Client: The target is an HTH hxlR-type domain-containing protein from Chloroflexota: MANREEFCPIVAATDLLGQKWTLLIVHFLHTAHPQRLRFCELQAQLGGLNPATLTQRLKLLESEGLVERLEVNSLPLHVEYGLTRKGSDLGPVVEGLNNWGNKWLSSAKSRGKR

The starting binder is: SNEEADEEVERLAEEMPEEEFNEIYNEAMEIVKEELGDKFDVKSVNDIYKLFLELYRKRRGEEEEEQ

Co-folded model of the target and the binder:
Amino acid sequence: MANREEFCPIVAATDLLGQKWTLLIVHFLHTAHPQRLRFCELQAQLGGLNPATLTQRLKLLESEGLVERLEVNSLPLHVEYGLTRKGSDLGPVVEGLNNWGNKWLSSAKSRGKR
Amino acid sequence: SNEEADEEVERLAEEMPEEEFNEIYNEAMEIVKEELGDKFDVKSVNDIYKLFLELYRKRRGEEEEEQ
Repeated sequence: MANREEFCPIVAATDLLGQKWTLLIVHFLHTAHPQRLRFCELQAQLGGLNPATLTQRLKLLESEGLVERLEVNSLPLHVEYGLTRKGSDLGPVVEGLNNWGNKWLSSAKSRGKR
Repeated sequence: SNEEADEEVERLAEEMPEEEFNEIYNEAMEIVKEELGDKFDVKSVNDIYKLFLELYRKRRGEEEEEQ
């Protein structure tokens, strides 16, 4: 255990959450909760993100304990994705990002008259 | 079924060499995109998956002939 360097929660969180697609995947799974999403539904929500990329990202998020892959049926195989408890605790974080983005980054308000 | 296509596409995305997967997937996507434009809703994605799987199966049939 390397205790010589102080653990900094915000650095750890931003290292994890700053990885590409992480916050978006968490966001869409959060907004679907308690429903889970199929692979194609996530891909559509992500603007058609390449499936090889999405698969790689989902496996990483599973390994980080944020996302779980749930087998709903085995015959025929039907799999869905949801947030773990660890991932669900990011709900307020992605809600805050969404609210901030809507307030400060929305151009719809300045263009809504067209 | 659409759920079965999801699982097979996801499995192949993991198992195939990425370059080979992308070659077939991009072909399917461009064909569907010509019909439906640039919209990526669930129906368009399902159509892409089905076409991808058809193209993939054709290639596997050709590989078996080369034994």

Consultant: Structures and outcomes here are all computed predictions, not measurements.

Client: Does changing the binder's Glu14 to Lys and Tyr49 to Phe weaken or strengthen its grip?

Consultant: It weakens the predicted grip. In helix 1, Glu14 forms a salt bridge with target Lys59; lysine loses it and lies near the target's like-charged Arg69. In helix 3, Phe49 keeps tyrosine's packing but lacks the hydroxyl that hydrogen-bonds to target Gln43. Either could be responsible.

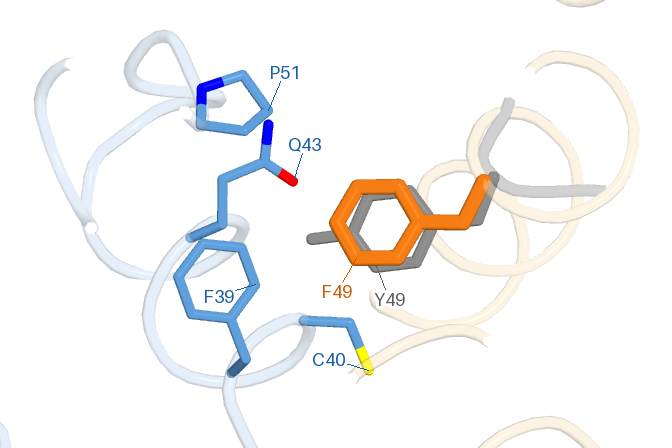
Tyr49 to Phe, with the old side chain gray, the new one orange, and target Phe39, Cys40, Gln43 and Pro51 blue. Dashes in these pictures mark polar contacts in a single prediction; some don't hold up in repeat predictions, and the text doesn't count them.

Client: Would Tyr25 to Trp be a step backward?

Consultant: Yes, predicted binding worsens. Both rings rest against target Pro51 from helix 2, but only tyrosine hydrogen-bonds to target Gln43, suggesting that its hydroxyl matters. Binder Asp6 also loses its backbone bond to target Cys40.

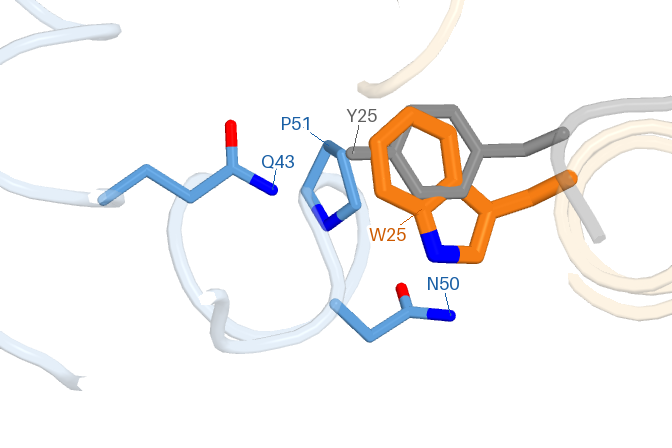
Tyr25 to Trp, with target Gln43, Asn50 and Pro51.

Client: Is binding lost with Lys43 to Glu?

Consultant: No, it's predicted to be preserved. Neither side chain at this helix 3 position keeps steady contact with the target, probably why reversing the charge matters little. The starting design remains the incumbent, the best so far.

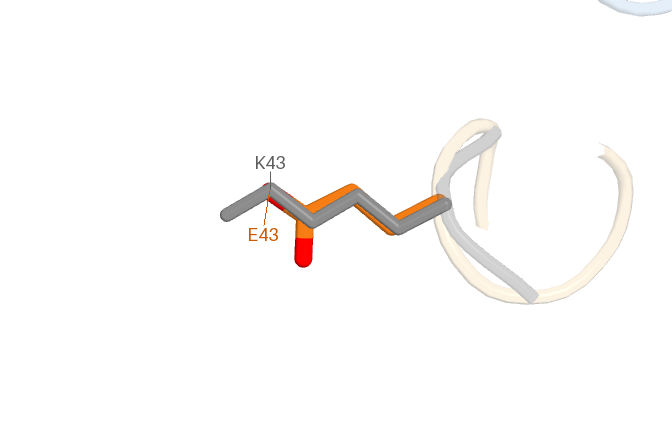
Lys43 to Glu, with no target residue close enough to draw.

Client: Should Asp6 to Asn with Glu7 to Tyr count as a gain of binding?

Consultant: No, the modelled effect is neutral. These helix 1 replacements give up salt bridges to target Arg38 and Arg69 and hydrogen bonds to the target backbone. Asn6 still touches target Cys40, and Tyr7 lies against target Leu77 and Val79. Binder Glu3 picks up a bridge to Arg38, which may compensate.

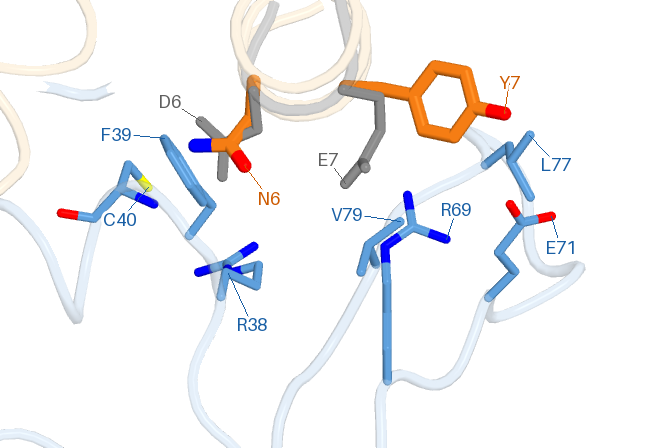
Asp6 to Asn and Glu7 to Tyr, with target Arg38, Cys40, Arg69, Leu77 and Val79.

Client: Is Phe21 to Met with Asn46 to Gln a gain or a loss?

Consultant: A large predicted loss. Met21, in helix 2, keeps phenylalanine's contact with target Pro51 and adds Ala52, while position 46 only grazes the target either way. Binder Asp6 loses its bond to the target's Cys40 backbone, but the local contacts don't explain so large a drop.

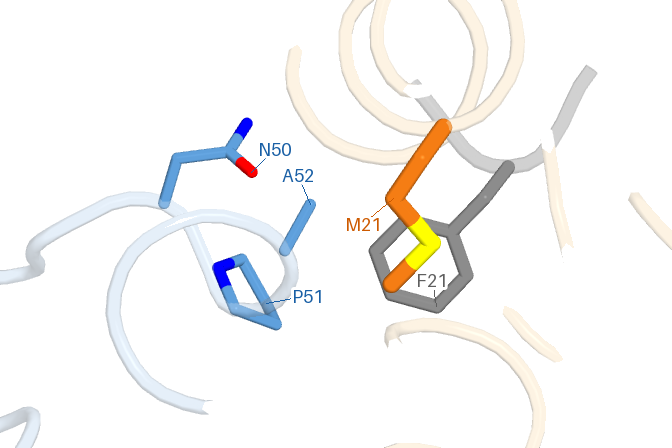
Phe21 to Met, with target Asn50, Pro51 and Ala52.

Client: What do Asp6 to Val and Asp41 to Ile do to the grip?

Consultant: They weaken it greatly in the prediction, leaving no reliable binding arrangement. Valine cannot reproduce Asp6's salt bridge to target Arg38 or its hydrogen bond to the Cys40 backbone. Binder Asp41 only brushes target Ala44, but could help shape its own loop, so the blame stays unassigned.

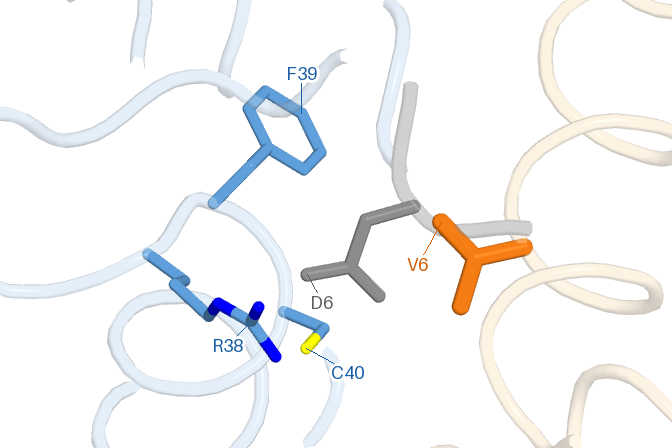
Asp6 to Val, with target Arg38, Phe39 and Cys40.

Client: Would Glu14 to Gln with Val45 to Ile set the binder back?

Consultant: No, it's a predicted step forward, and becomes the incumbent. Gln14 trades the salt bridge with target Lys59 for a hydrogen bond and also touches Thr55. In helix 3, isoleucine's extra carbon extends valine's packing on target Cys40 and Ala44 to Gln43. A snugger fit is plausible, though either replacement could be helping.

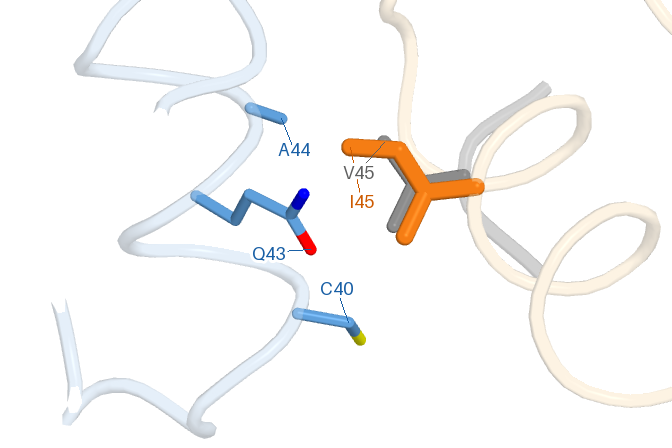
Val45 to Ile, with target Cys40, Gln43 and Ala44.

Client: Is binding lost with Glu7 to Leu and Tyr49 to Trp?

Consultant: Yes, predicted binding falls sharply, and no convincing complex emerges. Leucine cannot make Glu7's hydrogen bond to the target's Val79 backbone. Tryptophan may be too bulky where tyrosine fits against target Phe39, Cys40 and Gln43. This round cannot separate the two.

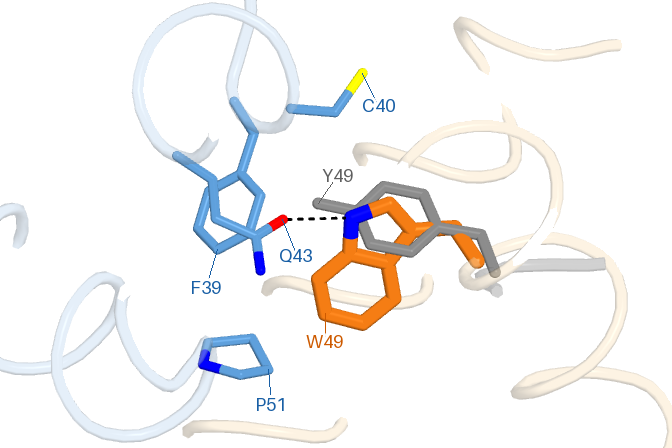
Tyr49 to Trp, with target Phe39, Cys40, Gln43 and Pro51.

Client: Does Glu7 to Gln gain binding?

Consultant: No, it's predicted to be neutral. The hydrogen bond to the target backbone moves from Val79 to Leu77, and the packing shifts to His78. The negative charge here seems dispensable.

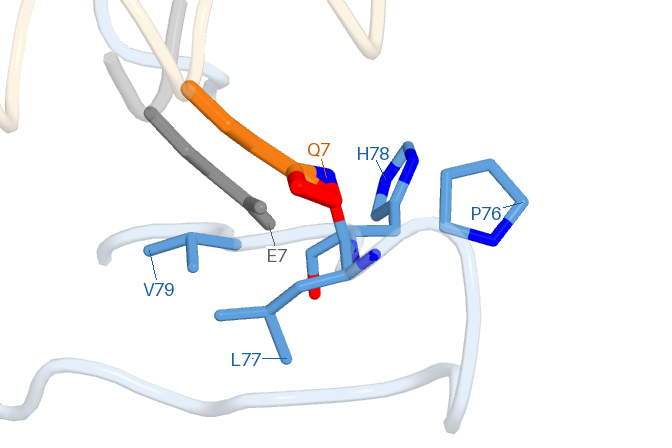
Glu7 to Gln, with target Leu77, His78 and Val79.

Client: Is Glu4 to Lys a gain or a loss?

Consultant: Seemingly a wash, by the prediction. Glu4, early in helix 1, touches target Pro76, whereas lysine finds no lasting partner. That contact probably contributes little.

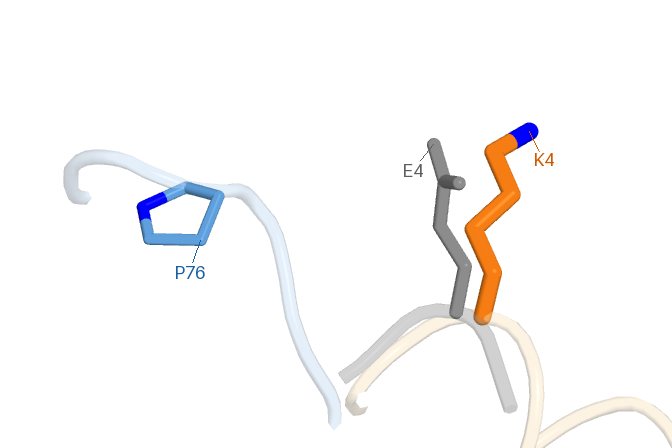
Glu4 to Lys, with target Pro76.

Client: Do Phe21 to Tyr and Tyr49 to Ser loosen or tighten the grip?

Consultant: They loosen the predicted grip severely, with no dependable placement on the target. Tyr21 adds a hydroxyl where phenylalanine meets the nonpolar target Pro51 and Ala52, and Ser49 is probably too short to reach target Gln43. Either could be costly.

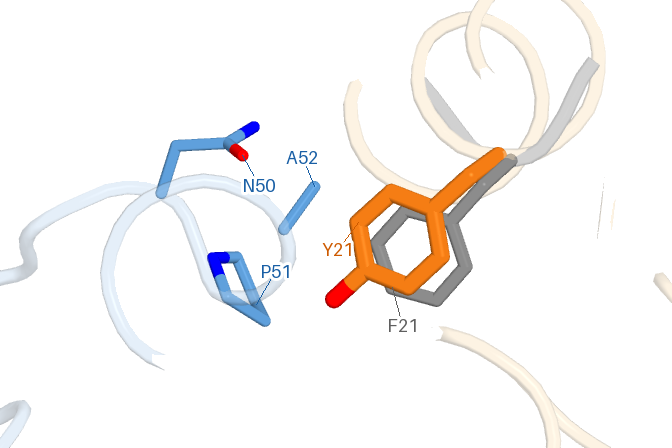
Phe21 to Tyr, laid onto the incumbent's pose, with target Asn50, Pro51 and Ala52.

Client: Would Tyr25 to Arg with Asp41 to Ser be a step backward?

Consultant: Yes, a long one in the prediction, which finds no trustworthy complex. Arginine puts a flexible, charged chain in place of the ring that covers target Pro51 and bonds to Gln43. That fits the earlier sensitivity at position 25, though losing the loop's Asp41 may also hurt.

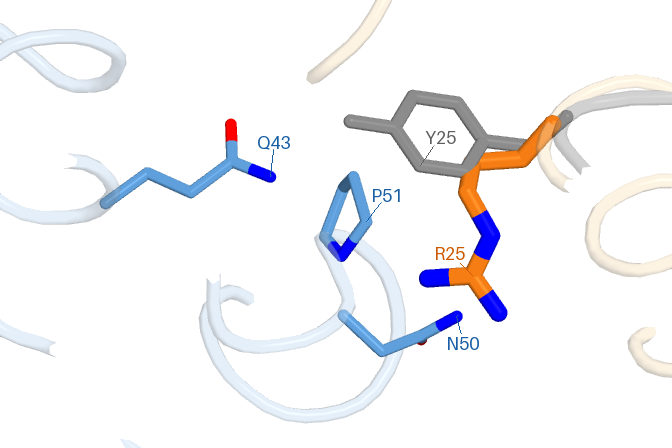
Tyr25 to Arg, laid onto the incumbent's pose, with target Gln43, Asn50 and Pro51.

Client: Do Glu7 to Leu and Phe40 to Ile cost any binding?

Consultant: No, predicted binding improves, and both enter the incumbent. Leu7 gives up the backbone bond to target Val79 but stays against Leu77, a natural hydrophobic partner. In the binder's loop, Ile40 touches target Gly47, where phenylalanine also reached Gly48. These reduced contacts don't explain the gain. Since Leu7 is tolerated here, Trp49 becomes the likelier cause of the earlier collapse.

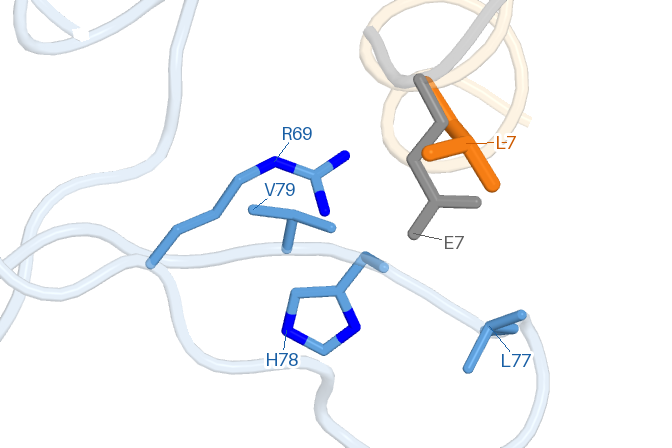
Glu7 to Leu, with target Arg69, Leu77, His78 and Val79.

Client: Is Glu4 to Ile with Ile45 to Trp a gain-of-binding variant?

Consultant: No, it's predicted to lose heavily. Ile4 adds contacts with target Arg38, Leu77 and His78, while Trp45 leaves target Cys40 and reaches Gly48. Binder Ala13 and Glu18 lose their hold on target Pro51 and Gln56. The large ring may push the binder out of place, though Ile4 could contribute.

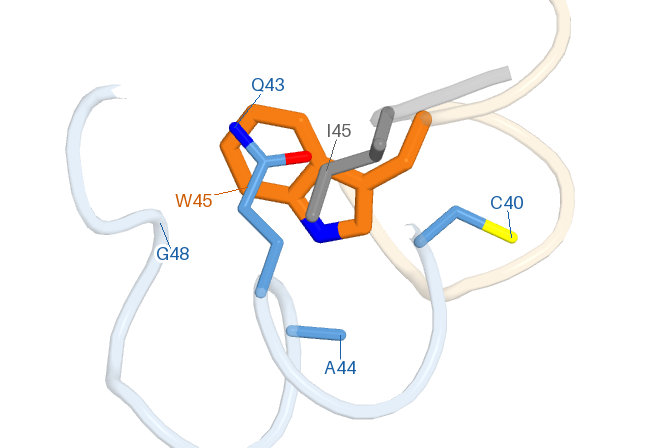
Ile45 to Trp, with target Cys40, Gln43, Ala44 and Gly48.

Client: Is Ser1 to Glu with Phe21 to Val a gain or a loss?

Consultant: A large loss, as modelled. Val21 keeps target Ala52 but no longer reaches Pro51. Position 1 goes from skimming target Pro76 to no steady contact, so the shortened side chain at 21 is the likelier, though unproven, cause.

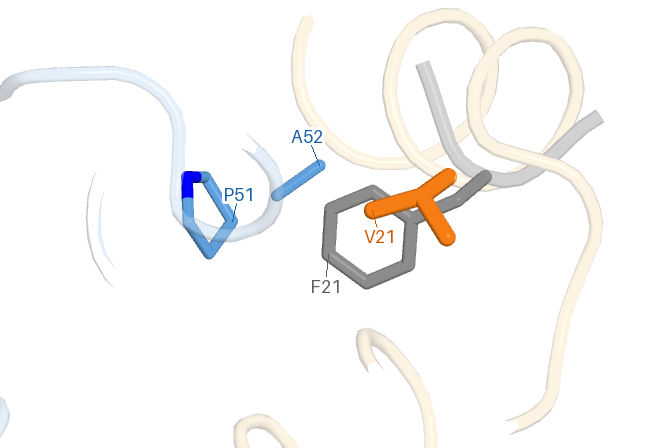
Phe21 to Val, with target Pro51 and Ala52.

Client: Does Tyr49 to Gln weaken or strengthen the grip?

Consultant: It strengthens the predicted grip and joins the incumbent. Glutamine gives up the ring's packing on target Phe39 and Cys40 but keeps the hydrogen bond to Gln43. Meanwhile, binder Asp6 settles against Phe39, Val9 meets target Pro51, and Glu3 takes over the bridge to target Arg38. Position 49 seems to need a well-placed polar group more than a ring, consistent with the setbacks involving Phe, Trp and Ser.

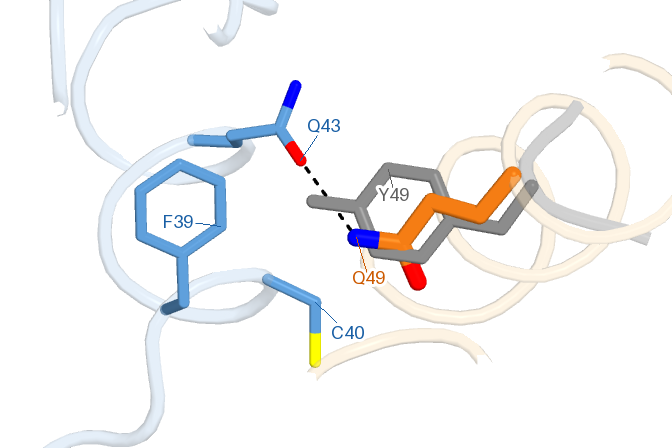
Tyr49 to Gln, with target Phe39, Cys40 and Gln43.

Client: Would Ile40 to Asn with Ile45 to Glu be a step backward?

Consultant: Yes, predicted binding worsens greatly. Asn40 still touches target Gly47, but Glu45 loses target Cys40 and brings a charge against Ala44. Both replacements remove hydrophobic side chains, and partly burying polar groups in their place is probably costly.

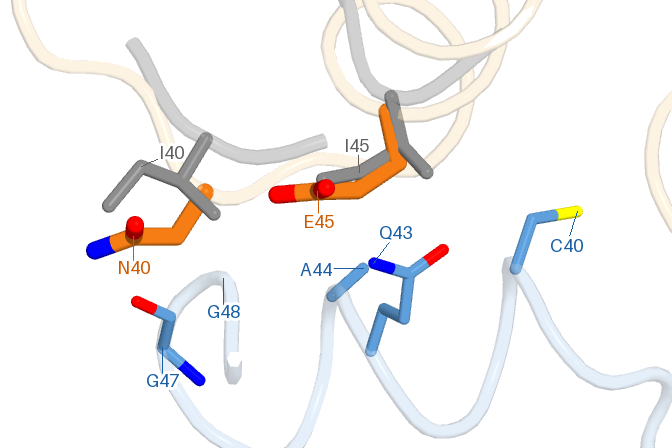
Ile40 to Asn and Ile45 to Glu, with target Cys40, Gln43, Ala44 and Gly47.

Client: Is binding lost with Phe21 to Leu?

Consultant: No, it's expected to hold. Leucine covers target Pro51 and Ala52 as phenylalanine does, so an aromatic ring appears unnecessary. The incumbent keeps Phe21.

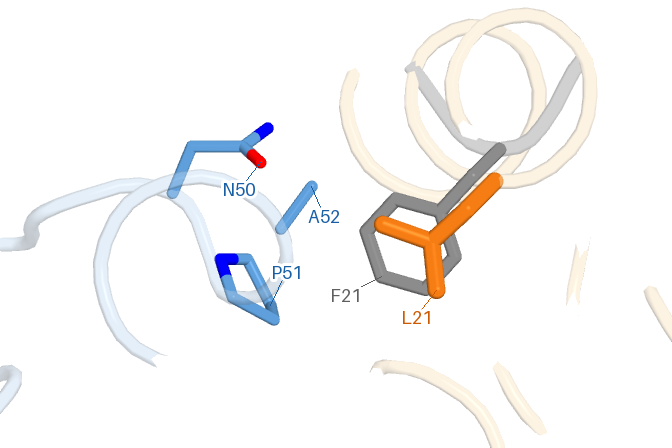
Phe21 to Leu, with target Asn50, Pro51 and Ala52.

Client: Which design is best overall?

Consultant: The one carrying Leu7, Gln14, Ile40, Ile45 and Gln49, predicted to bind far better than the start: SNEEADLEVERLAQEMPEEEFNEIYNEAMEIVKEELGDKIDVKSINDIQKLFLELYRKRRGEEEEEQ

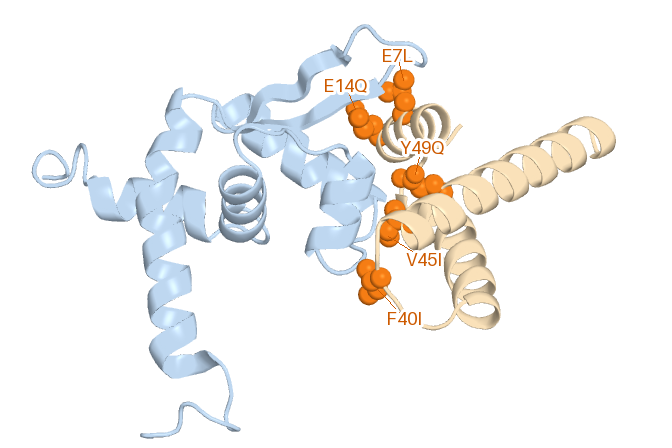
The final complex, with the target pale blue, the binder pale orange, and side chains that differ from the start as orange spheres.

Client: What does this target want from a binder?

Consultant: The predictions favor hydrogen bonds to target Gln43 from binder Tyr25 and Gln49, and nonpolar cover for target Pro51 and Ala52 from Phe or Leu at 21. They also favor moderate hydrophobic side chains: Ile45 against target Cys40 and Ala44, Ile40 against Gly47, and Leu7 against Leu77 and Val79, although position 7 is permissive.

Along helix 1, the best design has Asp6 bonding to the target's Phe39 and Cys40 backbone, Gln14 beside target Lys59, and Glu3 and Glu10 pairing with target Arg38 and Arg69. Those two glutamates are untested by replacement. Binder positions 4 and 43 tolerate charge reversal.

Avoid Trp at 25 and, more tentatively because the evidence comes from paired replacements, Val at 6, Lys at 14, Met, Tyr or Val at 21, Arg at 25, bulk or charge at 45, and Phe, Trp or Ser at 49.